Substitutions in a nanobody directed at Rhodobacter glutaredoxin

A tryptophan on one helix of Rhodobacter glutaredoxin is the most distinctive residue of the site examined here. Beside it lie a loop carrying proline and histidine, and strands bearing arginines and aspartates. The binder is a 120-residue nanobody (VHH), numbered sequentially along its chain. Structures and binding effects alike, however plausible, are computed predictions and not measurements.

Target sequence: MRVELYRTRNCTEGQQVALWLWRAGVPHGDRDLSDPAVSADLRKRTRIGISPVVLVDGRAVWGTAREQIRRLRGLGIG

Starting binder sequence: QVQLVESGGGLVQAGGSLRLSCAASGSTFNIYHVGWYRQAPGKQREVVATSFSLGNTYYADSVKGRFTISRDNDKNTVDLQMNNLKPEDTADYYCRALFEFSSTRTAFYWGQGTQVTVSS

Here is the predicted structure of the unmutated complex.
Amino acid sequence: MRVELYRTRNCTEGQQVALWLWRAGVPHGDRDLSDPAVSADLRKRTRIGISPVVLVDGRAVWGTAREQIRRLRGLGIG
Amino acid sequence: QVQLVESGGGLVQAGGSLRLSCAASGSTFNIYHVGWYRQAPGKQREVVATSFSLGNTYYADSVKGRFTISRDNDKNTVDLQMNNLKPEDTADYYCRALFEFSSTRTAFYWGQGTQVTVSS
Repeated sequence: MRVELYRTRNCTEGQQVALWLWRAGVPHGDRDLSDPAVSADLRKRTRIGISPVVLVDGRAVWGTAREQIRRLRGLGIG
Repeated sequence: QVQLVESGGGLVQAGGSLRLSCAASGSTFNIYHVGWYRQAPGKQREVVATSFSLGNTYYADSVKGRFTISRDNDKNTVDLQMNNLKPEDTADYYCRALFEFSSTRTAFYWGQGTQVTVSS
């Protein structure tokens, strides 16, 4: 499975997801939503413009860090 | 192929300081995340400090205010400045990195470790 994290640098929820992926040893992309090109691409693909968002094989997982981690575990990630 | 090599470990008295360094070498890559784990005898390996790709950092509560992580993307190195060392900081210290090899391929690598011993 291909995992990509979209977040802003100072997002507390985004950092919680990043730390969980790091601790769990989950290979992932880490994309900066403060870059307008990154933000525009995410909105085009998912219609989501908030931080954080995880794409799993292109399918969006959003919500609080806890909700996203729970969903990622339910997909067998982590 | 990619390698991570730690250096700077050794014996130091309590209250002292050490600076650990981790050098990444190998084929073309970007370092997304890099940081330090440690493992004391009989304990599980734990995260000490992490420098995330977007520039934010994480520190374990036990080291906050005493340890500082810094990275140099031009040299592909990450350092851990450890001040006010305590006997409880005695452990093998491991560098870990998440590398990006392409827009679709990332992988984790571990270093071999460097021993830090803090005597009372």

That tryptophan is Trp22 of the target. Each mutant carries one binder substitution and is compared with the reference, meaning the best design up to that point, initially the starting sequence.

1. The predicted effect of Tyr32Ile on binding is favorable. In CDR1, the tyrosine rests against target Gly29, whereas the smaller isoleucine only grazes His28, Gly29 and Asp30. Elsewhere, binder Asn56 trades its hydrogen bond to target Gln15 for one to the backbone of Arg9. These contacts do not clearly explain the gain. Ile32 is carried forward in the new reference.

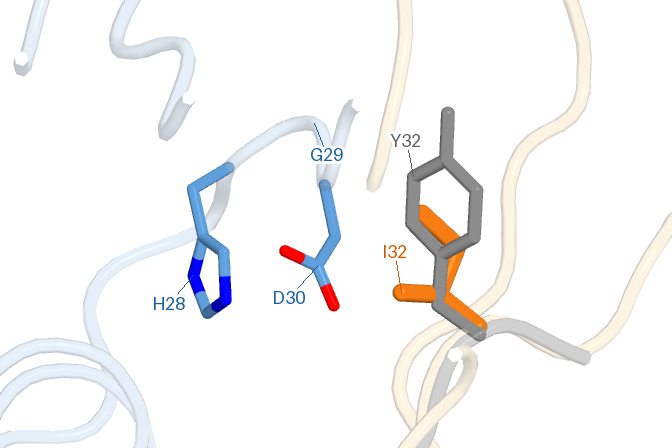
Tyr32Ile beside target His28, Gly29 and Asp30, with the old side chain in gray, the new one in orange and target residues in blue. Each close-up shows one of several predicted models, with close polar atoms joined by dashes; the description keeps to bonds found in a majority of the models.

2. With Gly35Val, the modelled interaction is severely undermined. This CDR1 glycine lies just within reach of target Trp22, and valine presses directly against it. In exchange, framework residues Tyr37 and Val47 stop packing on the tryptophan, and Tyr37 loses its hydrogen bond to that residue's backbone. Valine probably takes up room that the indole ring needs. Gly35 is retained.

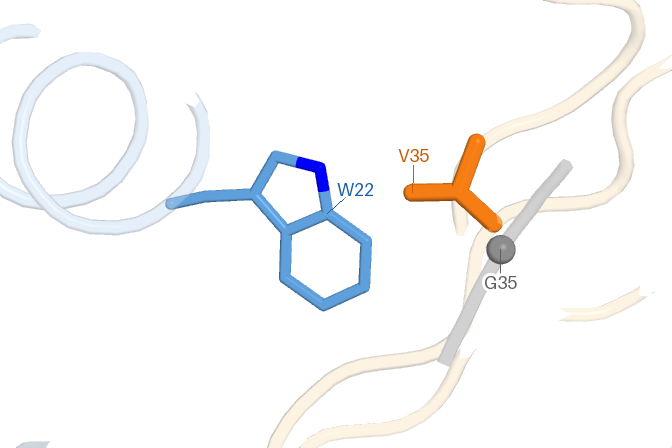
Gly35Val and target Trp22.

3. The binder with Tyr58Asp roughly matches the reference in predicted binding. The CDR2 tyrosine lies against target Leu19 and hydrogen bonds to Arg23. Aspartate keeps the Leu19 contact and pairs with Arg23 through a salt bridge. That attraction may be offset by the loss of the ring, or by lost contacts that include the bond from binder Ser53 to target Asp30. The reference is unchanged.

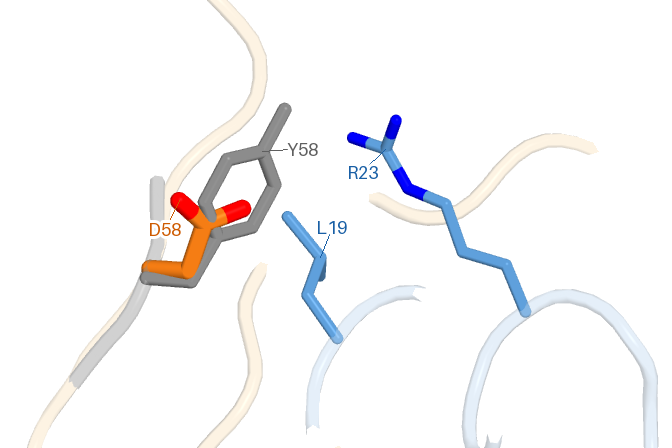
Tyr58Asp with target Leu19 and Arg23.

4. The binder bearing Gly35Ser is expected to engage the target far less tightly than the reference does. Serine both touches target Trp22 and hydrogen bonds to it, but binder Tyr37 loses its packing and hydrogen bonding there. As with valine, the added side chain appears to disturb the seating of the tryptophan, even though this one is small and polar. Glycine stays.

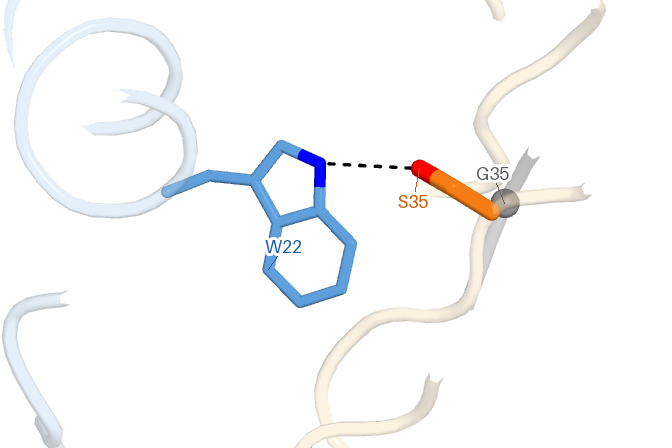
Gly35Ser next to target Trp22.

5. On introducing Thr106Phe, binding holds steady in the model. The CDR3 threonine touches target His28 and hydrogen bonds to its backbone. Phenylalanine cannot make that bond, but spreads across Pro27, His28 and Gly29, while binder Phe52 loses contact with target Gln15 and Trp22. The broader packing plausibly just balances the losses, and the substitution is not adopted.

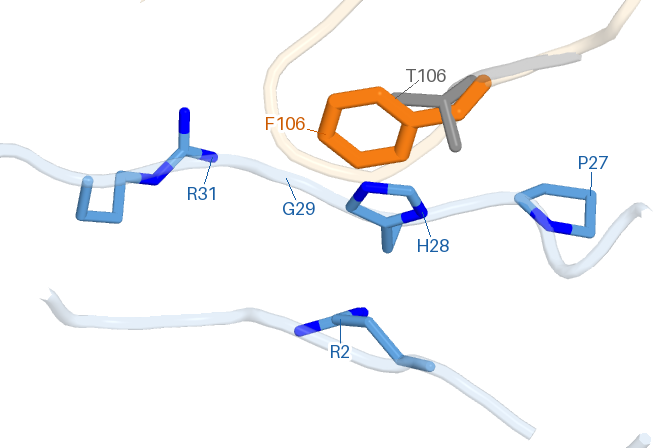
Thr106Phe with target Pro27, His28 and Gly29.

6. In terms of predicted binding, Leu54Arg makes the binder inferior to the reference. The CDR2 leucine lies against target Arg7, Arg9 and Asp32. Arginine forms salt bridges with Asp30 and Asp32 and hydrogen bonds to the backbone of Asp30 and Arg31. However, it also brings positive charge close to Arg7, which loses its hydrogen bond to binder Asn56. Repulsion and this lost bond probably outweigh the new pairings, so Leu54 is kept.

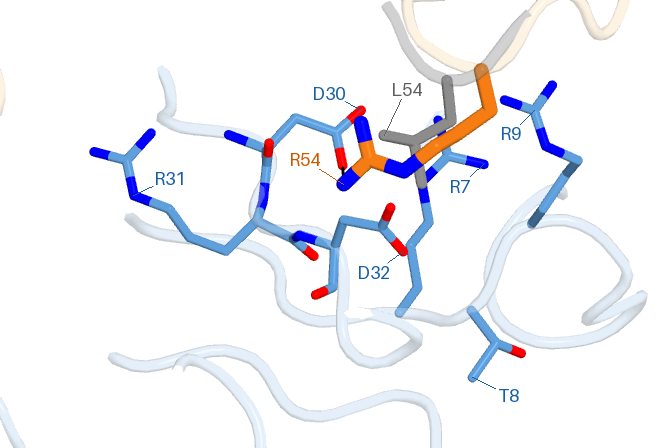
Leu54Arg among target Arg7, Arg9, Asp30, Arg31 and Asp32.

7. The computed effect of Tyr58Arg on binding is detrimental. Arginine still reaches target Leu19 but gives up the tyrosine's hydrogen bond to Arg23, and binder Tyr37 and Val47 lose contacts with target Trp22. The tolerated aspartate loses those same Trp22 contacts, so the likelier cause lies at Arg23, which can pair with a hydroxyl or a carboxylate but is poorly matched by another cation. Tyr58 remains.

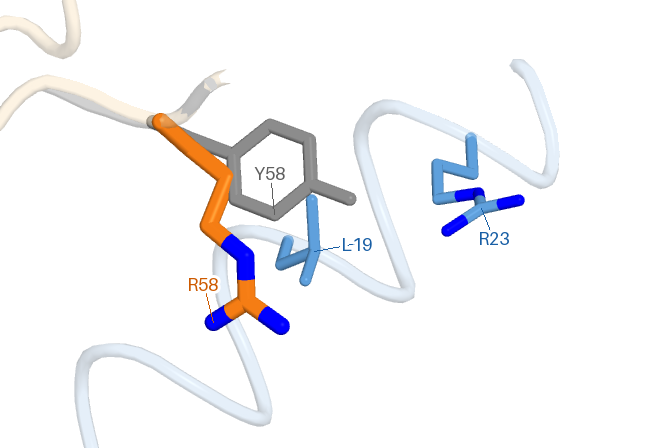
Tyr58Arg facing target Leu19 and Arg23.

8. With Thr104Ser, the predicted interaction is essentially undisturbed. In the current reference this CDR3 threonine only brushes target Arg2, and serine does the same. The methyl group that distinguishes them seems to contribute little at this edge of the interface. The reference stands.

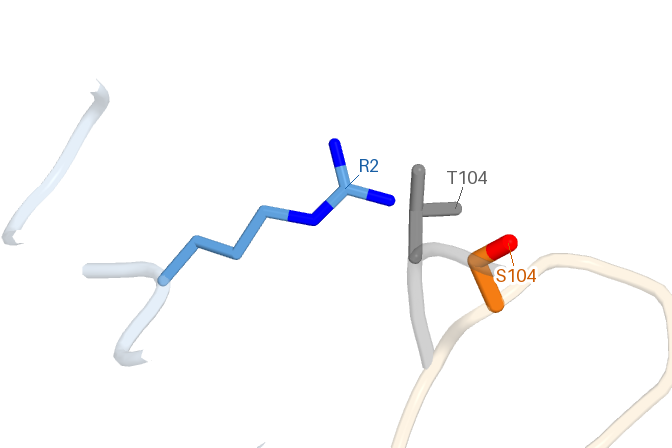
Thr104Ser near target Arg2.

9. The binder with His33Gly is predicted to underperform the reference by a wide margin. The CDR1 histidine packs against target Trp22 and Asp30 and hydrogen bonds to His28, linking the helix, loop and strand of the site. Glycine retains only a faint contact with Trp22. Binder Ile32 and Leu98 pick up packing on Asp30 and Trp22, respectively, but apparently cannot replace a ring that both fills space and hydrogen bonds. His33 is retained.

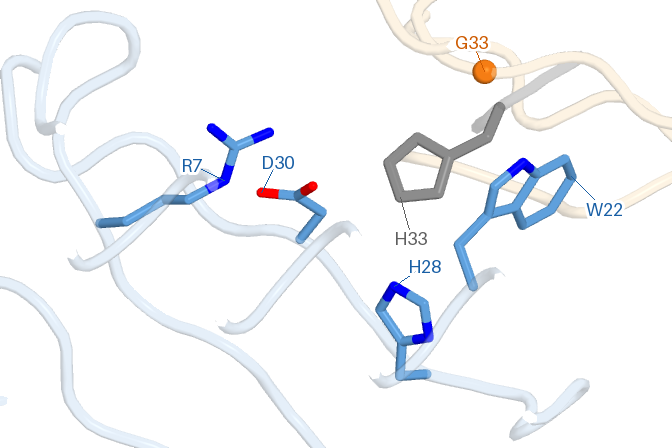
His33Gly with target Trp22, His28 and Asp30.

10. In the model, the binder bearing Leu98Ala engages the target much less tightly than the reference does. The CDR3 leucine covers target Pro27 and His28. Alanine is too short to reach them and merely skims Trp22, while binder Tyr37 loses a hydrogen bond to that tryptophan. The loss of nonpolar packing against the target loop is the likely cause. Leucine stays.

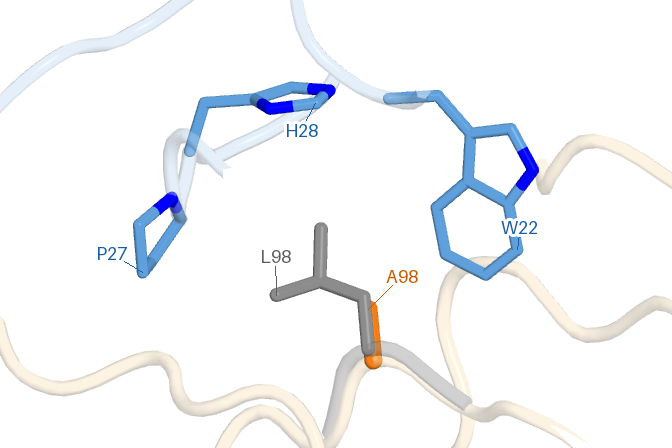
Leu98Ala with target Trp22, Pro27 and His28.

11. When Ala97Glu is introduced, computed binding stays about level. Both residues at this CDR3 position make only marginal contact with target Trp22, and no other contact changes. The side chain probably points away from the target, which would explain why added length and charge matter so little. The substitution is not carried forward.

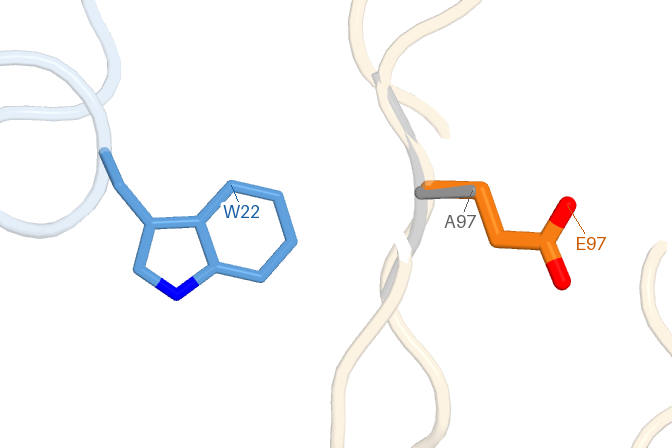
Ala97Glu near target Trp22.

12. For binding the target, Gly35Trp is expected to make the binder far inferior to the reference. The mutant yields no reliable model of the complex, so its contacts cannot be described. Given the results with valine and serine, a bulky indole is unlikely to fit where glycine adjoins target Trp22. Gly35 is again kept.

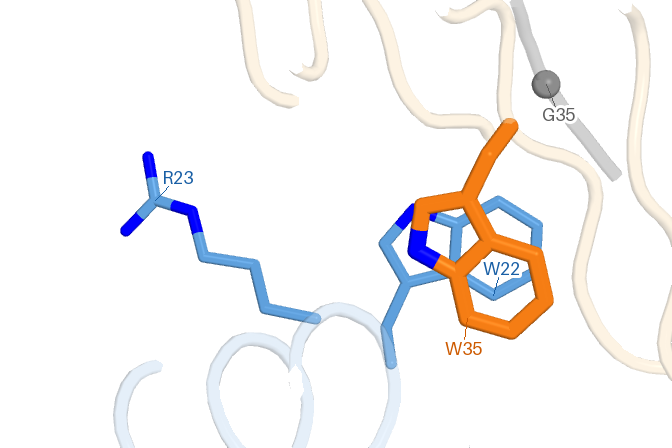
Gly35Trp laid onto the pose of the reference, with target Trp22 and Arg23.

13. The modelled effect of Arg96Leu on binding is neutral. The CDR3 arginine lies along target Trp22 and hydrogen bonds to its backbone. Leucine preserves the packing without the bond, and binder Tyr37 also loses a hydrogen bond to the tryptophan. This suggests that nonpolar contact with Trp22 is enough here and that the positive charge is dispensable. Arg96 remains in the reference.

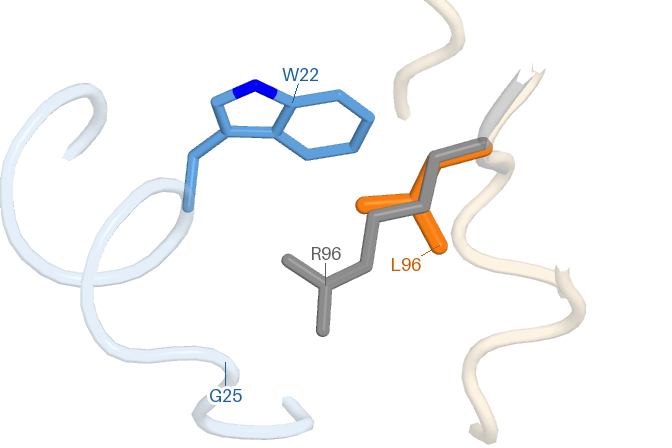
Arg96Leu with target Trp22 and Gly25.

14. Owing to Thr50Phe, the predicted interaction is greatly weakened. The CDR2 threonine both touches target Trp22 and hydrogen bonds to it. Phenylalanine contacts Leu19 as well as Trp22 but has no hydroxyl, and binder Val47 and Phe52 no longer pack against the tryptophan. The lost hydrogen bond and crowding by the larger ring may both contribute, and this mutant cannot separate them. Thr50 is retained.

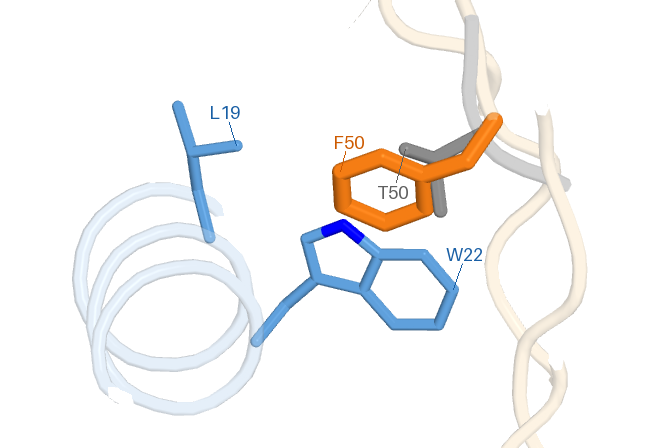
Thr50Phe against target Leu19 and Trp22.

15. The binder with Phe52Leu is computed to bind about as well as the reference. The CDR2 phenylalanine lies along the target helix at Gln15, Ala18, Leu19 and Trp22, whereas leucine makes only glancing contact with Arg7, Ala18 and Leu19. Binder Tyr58 shifts its hydrogen bond from target Arg23 to Gln15. The contacts do not explain why so much lost packing is tolerated. The reference is unchanged.

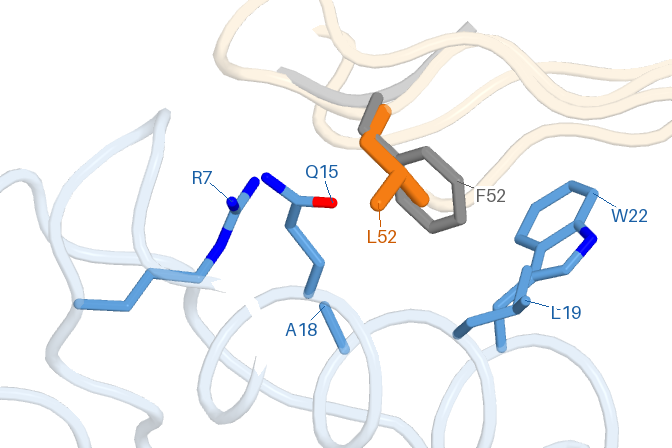
Phe52Leu with target Arg7, Gln15, Ala18, Leu19 and Trp22.

16. The binder bearing Asn56Asp is predicted to engage the target more tightly than the reference does. The CDR2 asparagine hydrogen bonds to target Arg7 and to the backbone of Arg9. Aspartate gives up the backbone bond but forms a salt bridge with Arg7, still packs on Arg9 and hydrogen bonds to Gln15. Binder Thr57 also gains a bond from its backbone to Gln15. A negative charge of nearly unchanged size plausibly suits this arginine-rich patch. Asp56 joins Ile32 in the new reference.

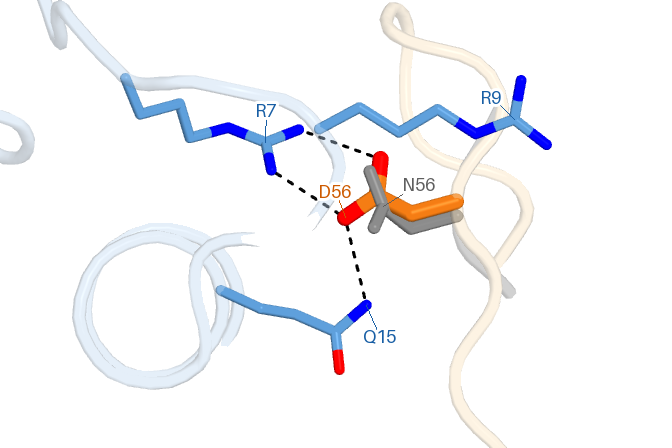
Asn56Asp with target Arg7, Arg9 and Gln15.

17. With Thr50Phe introduced into this new reference, modelled binding drops sharply. Phenylalanine again exchanges the hydrogen bond to target Trp22 for packing on Leu19 and Trp22, and binder Tyr37 and Val47 lose contacts with the tryptophan. A new bond from binder Asp56 to the backbone of target Asn10 does not compensate. The penalty thus holds in both backgrounds, and threonine stays.

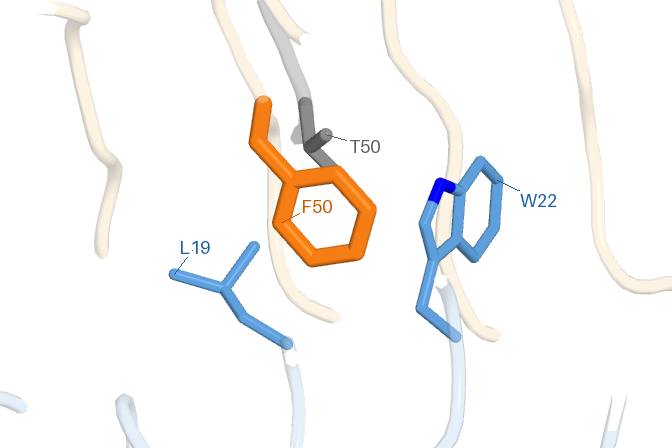
Thr50Phe in the Asp56 background, with target Leu19 and Trp22.

18. In terms of expected binding, Thr104Gly leaves the binder on par with the reference. Threonine now rests against target Arg2, while glycine makes no persistent contact with the target, and binder Thr106 regains its packing on target His28. Together with the serine mutant, this suggests that the side chain at position 104 adds little. The substitution is not adopted.

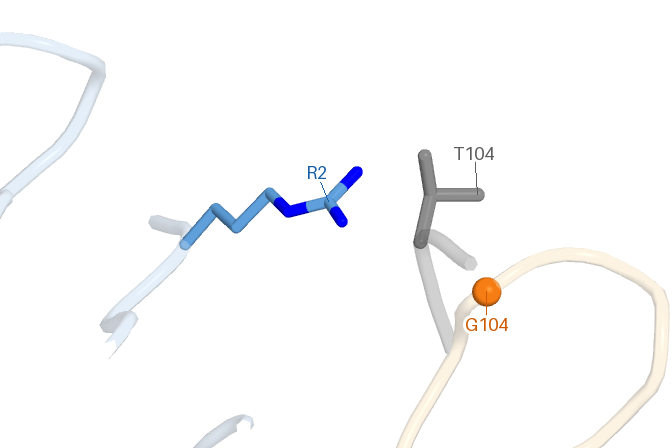
Thr104Gly near target Arg2.

19. The predicted effect of Arg96Lys on binding is negligible. Lysine reproduces both the arginine's packing on target Trp22 and its hydrogen bond to the backbone, although binder Tyr37 and Val47 each lose a contact with the tryptophan. Arginine, leucine and lysine all offer an aliphatic stretch to lie against Trp22, which may be why they perform alike. Arg96 is kept.

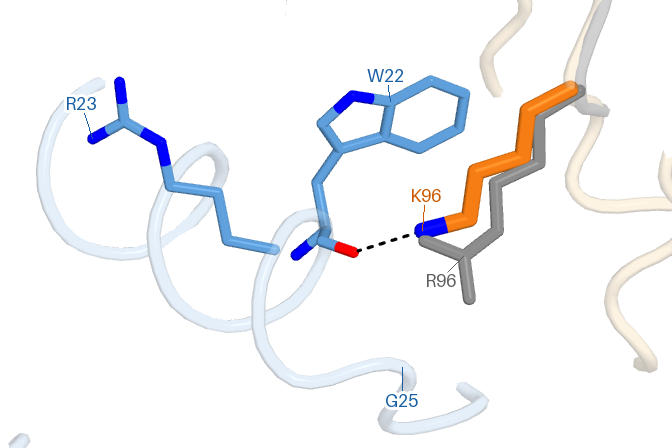
Arg96Lys with target Trp22, Arg23 and Gly25.

The best design overall carries Tyr32Ile and Asn56Asp. It is predicted to bind far better than the starting nanobody, and its interface is modelled with confidence.

Final binder sequence: QVQLVESGGGLVQAGGSLRLSCAASGSTFNIIHVGWYRQAPGKQREVVATSFSLGDTYYADSVKGRFTISRDNDKNTVDLQMNNLKPEDTADYYCRALFEFSSTRTAFYWGQGTQVTVSS

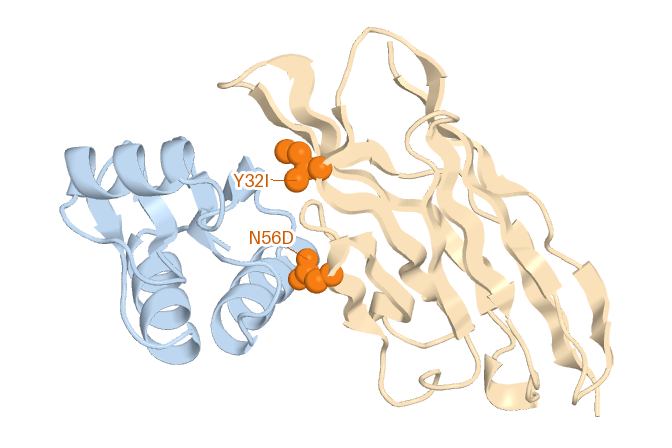
The whole final complex, with the target in pale blue, the binder in pale orange and the side chains that differ from the start as orange spheres.

The predictions favor a binder that surrounds target Trp22 without crowding it. Binder His33, Tyr37, Val47, Thr50, Arg96 and Phe108 enclose that residue, although Tyr37, Val47 and Phe108 are not themselves varied. The preferred residues are glycine at position 35, a small hydroxyl-bearing threonine at 50, and histidine at 33, which also reaches target His28 and Asp30. The target's Pro27 and His28 call for a nonpolar side chain with the reach of Leu98.

On the CDR2 side, the models favor an acidic residue at position 56 to pair with target Arg7, an uncharged leucine at 54, and a partner for target Arg23 at 58, either tyrosine or aspartate. Isoleucine is preferred to tyrosine at 32, for unclear reasons. Positions 52, 96, 97, 104 and 106 accept the substitutions tested with no predicted gain.

The changes to avoid are adding a side chain at 35, placing a bulky ring at 50, truncating 33 or 98, and putting positive charge at 54 or 58 near the target's arginines. At this site, a new hydrogen bond or salt bridge does not by itself predict tighter binding when it displaces contacts or brings like charges together.